The binder covers a patch of the Ubiquitin Mut7-C domain-containing protein made up of the N-terminus, a short strand leading into a loop with an acidic residue, and a helix bearing an aspartate, leucines and a glycine. A neighbouring loop adds a hydrophobic isoleucine.

Target sequence: MPIITFNAFSFLQKKLKQKNIAYSNVTMDLAEGTCVSDLILGLGLTPGDVEVVFINGRVSSTNTIIADQDRIALVPHGTPGPYRVLLGFKNKQPDTLPRSE

Starting antibody Fv: VH: EVQLLESGGGLVQPGGSLRLSCAASGFTFSSPEMSWVRQAPGKGLEWVSSIITAFNREYYADSVKGRFTISRDNSKNTLYLQMNSLRAEDTAVYYCARSVTRRRRGRRFTIVWGQGTTVTVSS VL: QAVLTQPASLSASPGASASLTCTLRSGLNVGGYYIYWYQQKPGSPPQYLLRYLSDSNKQQGSGVPSRFSGSKDASANAGILLISGLQSEDEADYYCMIRHNNRNVFGGGTKLTVL

The prefixes H: and L: mark the binder's heavy and light chains, each numbered sequentially, and unprefixed residues belong to the target. All structures and outcomes here are computed, and none has been confirmed by experiment.

## Step 1: H:R103F and L:N102H

In the starting design, H:Arg103 lies against Met1 and Ile3, while L:Asn102 hydrogen-bonds with Asp38. The variant carrying H:R103F and L:N102H behaves in prediction as a severely compromised binder. No reliable pose emerges, and the loss cannot be assigned to either new ring.

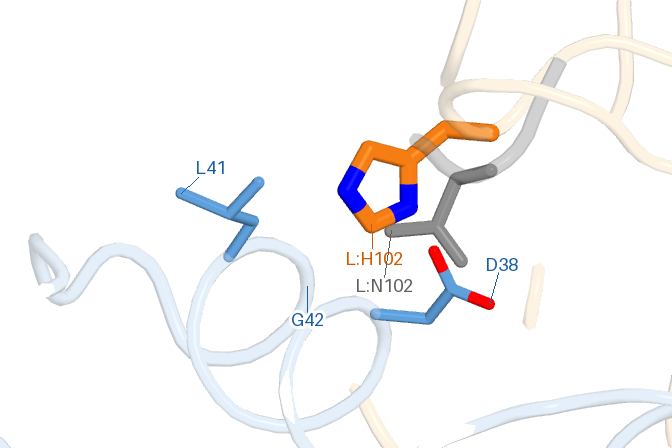
L:N102H is shown with the old side chain gray, the new one orange, and target residues Asp38, Leu41 and Gly42 blue. The close-ups each come from a single predicted structure, whose polar contacts are dashed; the text goes by what most predictions agree on, which may be fewer bonds.

## Step 2: H:E33Q and H:F109M

H:Glu33 grazes Ala31, and H:Phe109 rests on Glu32. When H:E33Q and H:F109M are introduced, the predicted complex is weaker than the starting one. Its geometry is too uncertain to show whether the lost charge or the lost ring matters.

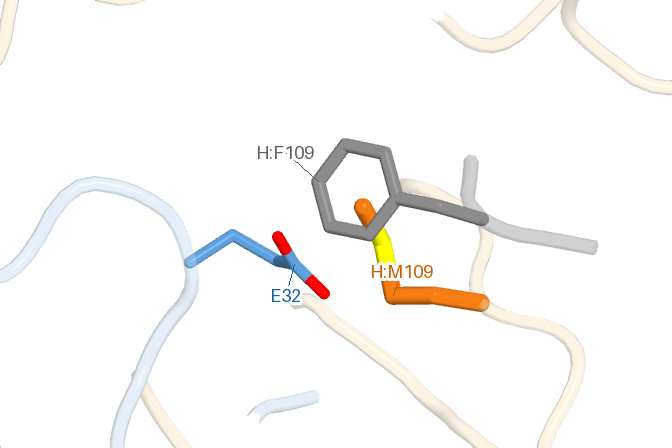
H:F109M is shown beside Glu32.

## Step 3: L:G32D and L:N102L

L:Gly32 brushes Asn63 and Ile65, and L:Asn102 bonds with Asp38. If L:G32D and L:N102L are engineered in, the target is expected to find the binder a much looser partner. The binder cannot be placed confidently. Leucine has no side-chain hydrogen bonds to offer, and aspartate adds bulk and charge, so either could be responsible.

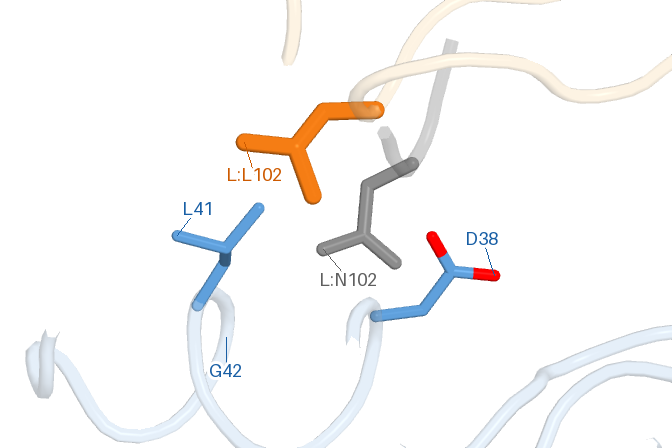
L:N102L is overlaid on the earlier design's pose, with Asp38, Leu41 and Gly42.

## Step 4: H:R57I and L:N101H

H:Arg57 hydrogen-bonds to the Gly42 backbone, while L:Asn101 touches Leu41 and bonds to Asp38 through its own backbone. Pairing H:R57I with L:N101H appears highly detrimental to predicted binding. The new contacts are unresolved, but isoleucine cannot replace arginine as a hydrogen-bond donor, which may contribute.

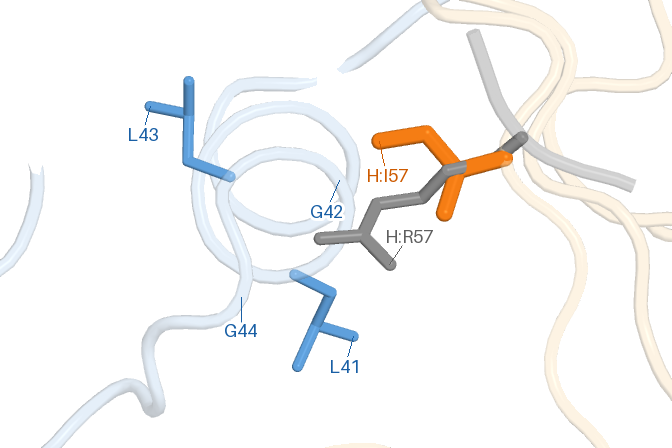
H:R57I is shown with Leu41, Gly42, Leu43 and Gly44.

## Step 5: H:R57N and L:L53F

H:R57N shortens the side chain that reaches Gly42, and L:L53F enlarges one that meets Ile65. This variant is modelled as a much poorer binder than the start, with no dependable pose. Asparagine may fall short of the helix, or phenylalanine may crowd Ile65.

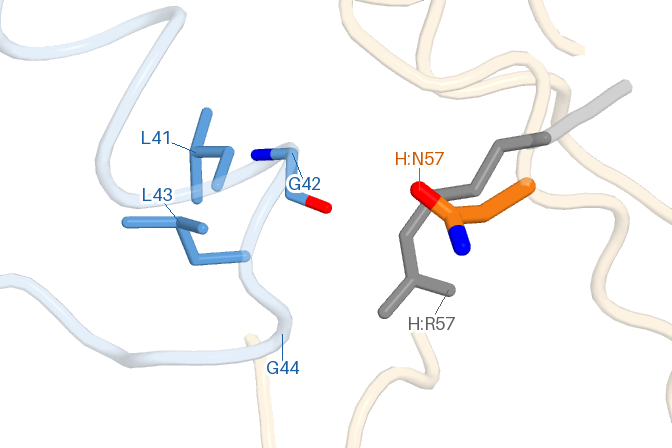
H:R57N is shown with the stretch from Leu41 to Gly44.

## Step 6: L:L53A and L:N101G

L:Leu53 covers Ile65, and L:Asn101 contacts Asp38 and Leu41. When L:L53A and L:N101G are introduced, the computed complex is far weaker. Its arrangement is uncertain, though trimming both side chains plausibly removes useful packing.

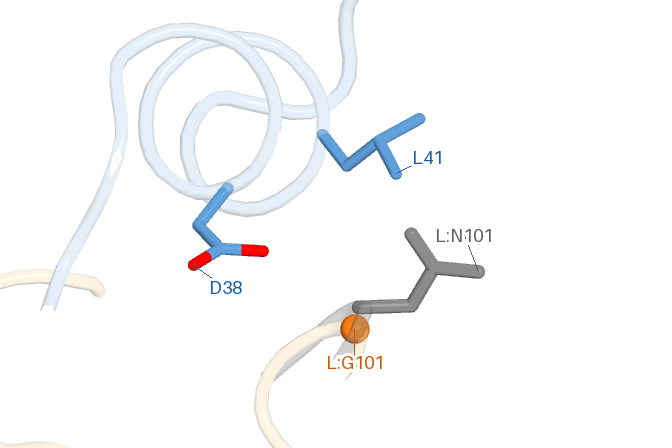
L:N101G is shown with Asp38 and Leu41.

## Step 7: H:I52R and H:F109S

H:Ile52 makes no consistent contact with the target, whereas H:Phe109 leans on Glu32. With H:I52R and H:F109S built in, the binder is predicted to be a far looser partner. No trustworthy structure results, and the effects of adding a charge and removing a ring cannot be separated.

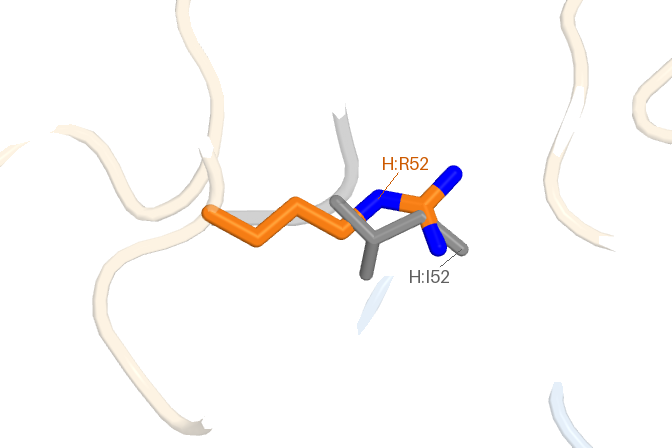
H:I52R is shown with no target residue near enough to draw.

## Step 8: H:S99E

H:Ser99, in CDR-H3, has no steady hold on the target. H:S99E appears beneficial to predicted binding, and this variant replaces the start as the best design so far.

H:Glu99 lies against Ala31 and Glu32 and hydrogen-bonds to the Glu32 backbone, while H:Phe55 gains contact with Met28. The longer side chain probably spans a gap that serine cannot, and its backbone bond seems to outweigh repulsion between the glutamates.

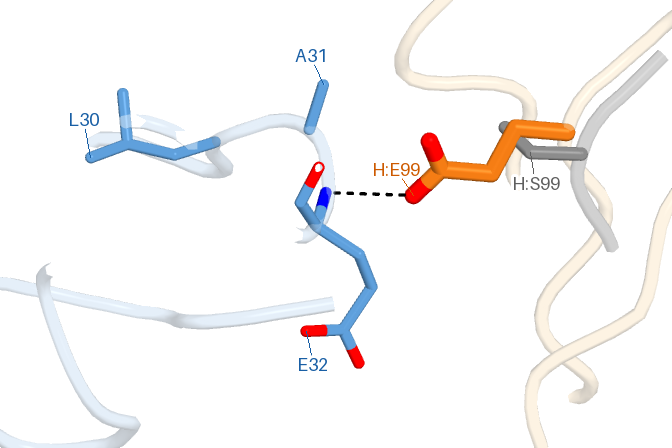
H:S99E is shown with Leu30, Ala31 and Glu32.

## Step 9: H:R57Y

In the best design so far, H:Arg57 sits against Gly42. Variant H:R57Y behaves as a badly compromised binder in the prediction, and no clear pose forms. This single edit suggests that the end of the helix, with its exposed carbonyls, suits a flexible, positive side chain better than a rigid ring.

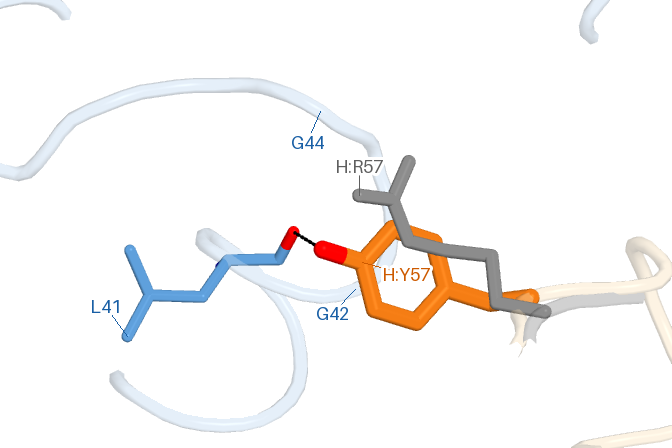
H:R57Y is shown with Leu41, Gly42 and Gly44.

## Step 10: H:E99K and H:F109K

H:Glu99 engages Ala31 and Glu32, and H:Phe109 also touches Glu32. When H:E99K and H:F109K are introduced, the modelled complex is much weaker.

H:Lys99 only skims Glu32, and H:Lys109 turns to Met1, bonding to its backbone. Positive charge near Glu32 might seem attractive, but a lysine side chain cannot accept a hydrogen bond as glutamate does. That may explain part of the loss.

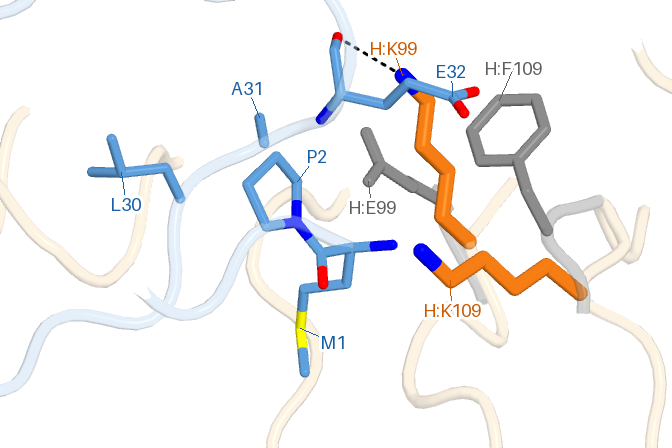
H:E99K and H:F109K are shown with Met1, Ala31 and Glu32.

## Step 11: L:N102L

L:Asn102 nestles against Asp38 and hydrogen-bonds to its backbone. If L:N102L alone is engineered in, the target is expected to find the binder a far looser partner. Although the pose is unresolved, leucine is close to asparagine in size, so the missing polar amide is the likely cause. This edit could also account for step 3.

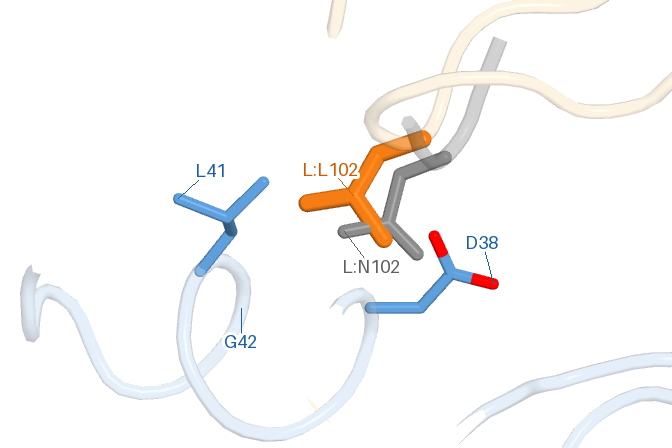
L:N102L is shown with Asp38, Leu41 and Gly42.

## Step 12: H:R107M and H:F109H

H:Arg107 touches Ile3 and forms a salt bridge with Asp68, while H:Phe109 rests on Glu32. Together, H:R107M and H:F109H appear beneficial to computed binding, and both join H:S99E in the best design so far.

H:Met107 gives up the salt bridge and merely grazes the target. H:His109 keeps the Glu32 contact and adds a hydrogen bond, L:Tyr36 gains a bond to Glu32, and L:Tyr34 now touches it. Better polar pairing around this carboxylate is a plausible reason, though neither edit is tested alone.

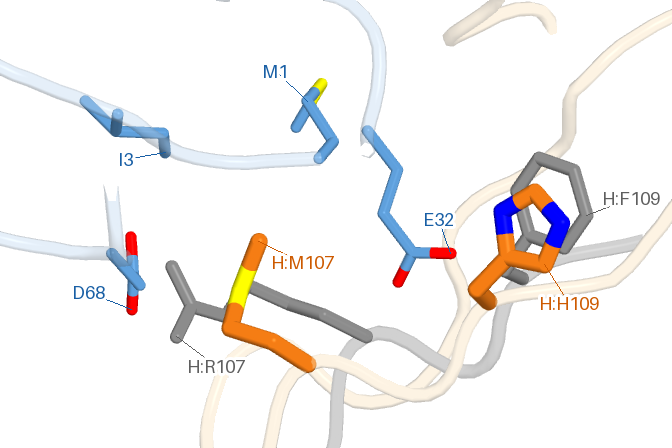
H:R107M and H:F109H are shown with Met1, Ile3, Glu32 and Asp68.

## Step 13: H:E33W and H:E99Y

H:Glu33 lightly touches Ala31, and H:Glu99 holds the Glu32 backbone. The variant with H:E33W and H:E99Y is predicted to be a greatly compromised binder.

H:Trp33 gains no contact. H:Tyr99 bonds to Glu32 and the Met1 backbone but loses Ala31 and the bond to the Glu32 backbone. The large rings may fit poorly against this loop despite the new bonds.

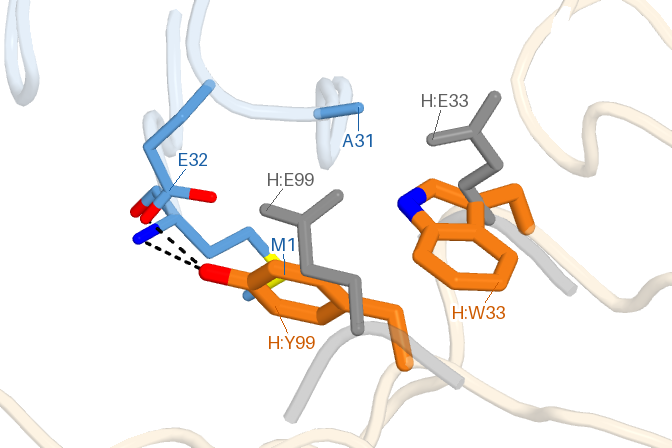
H:E99Y and H:E33W are shown with Met1, Ala31 and Glu32.

## Step 14: L:Y34V

L:Tyr34 spans Glu32, Gly33 and Ile65. When L:Y34V is introduced, the predicted complex is weaker, so the best design so far is unchanged.

L:Val34 retains Gly33 and Ile65 but no longer reaches Glu32, and H:His109 and L:Tyr36 each lose a hydrogen bond to that residue. The tyrosine may support this particular histidine-containing network.

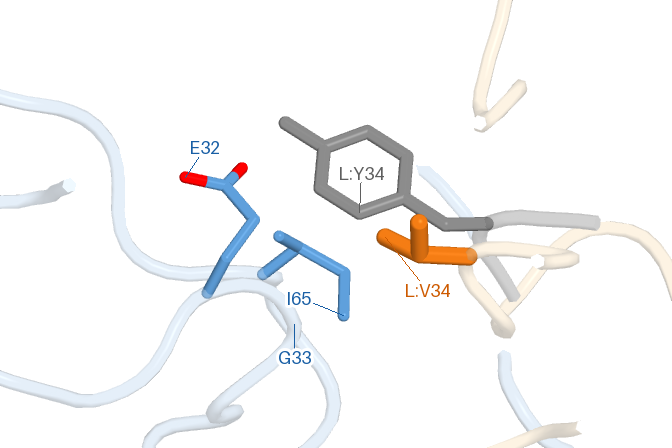
L:Y34V is shown with Glu32, Gly33 and Ile65.

## Step 15: H:H109S and L:Y34V

H:His109 hydrogen-bonds to Glu32, which L:Tyr34 also touches. If H:H109S and L:Y34V are engineered in together, the target is expected to find the binder a tighter partner, and both edits are kept.

H:Ser109 scarcely meets Met1 and Glu32, L:Val34 covers Gly33 and Ile65, and H:Arg108 forms a new salt bridge with Glu32. Only H:H109S distinguishes this variant from step 14, so serine helps when L:Val34 is present, perhaps by making room for the arginine.

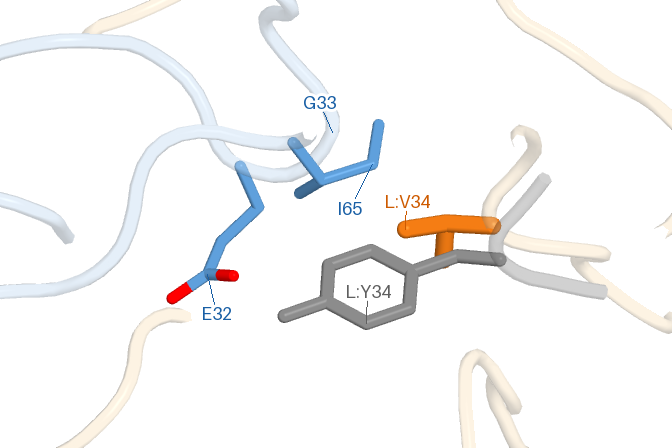
L:Y34V is shown beside Glu32, Gly33 and Ile65.

## What the target favors

The best design overall comes from step 15. It differs from the start by H:S99E, H:R107M, H:F109S and L:Y34V, and is predicted to bind far better, with a confidently modelled interface.

Final sequence: VH: EVQLLESGGGLVQPGGSLRLSCAASGFTFSSPEMSWVRQAPGKGLEWVSSIITAFNREYYADSVKGRFTISRDNSKNTLYLQMNSLRAEDTAVYYCAREVTRRRRGMRSTIVWGQGTTVTVSS VL: QAVLTQPASLSASPGASASLTCTLRSGLNVGGYVIYWYQQKPGSPPQYLLRYLSDSNKQQGSGVPSRFSGSKDASANAGILLISGLQSEDEADYYCMIRHNNRNVFGGGTKLTVL

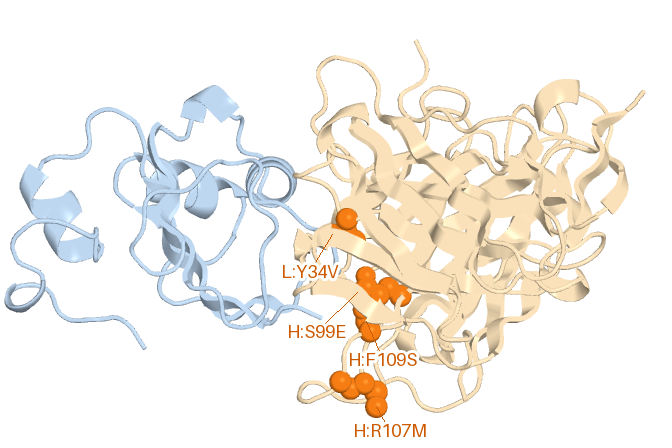
The whole final complex shows the target in pale blue, the binder in pale orange, and side chains that differ from the start as orange spheres.

The predictions favor a binder that holds both the backbone and the charge of Glu32. H:Glu99, L:Tyr36 and L:Arg99 bond to its backbone, while H:Arg108 and L:Arg51 pair with its carboxylate. At the helix, they favor the amide of L:Asn102 against Asp38 and the long, positive H:Arg57 at Gly42. Nonpolar side chains complete the modelled interface, with H:Phe55 on Met28, Leu30 and Leu39, H:Pro32 on Met1 and Ala31, and L:Val34 and L:Leu53 on Ile65.

The predictions argue against leucine at L:102 and tyrosine at H:57 and, on the weaker evidence of paired edits, against lysine or tyrosine at H:99. Positions around Glu32 are best judged together, since valine at L:34 is favored in combination with a small serine at H:109 and disfavored with histidine there.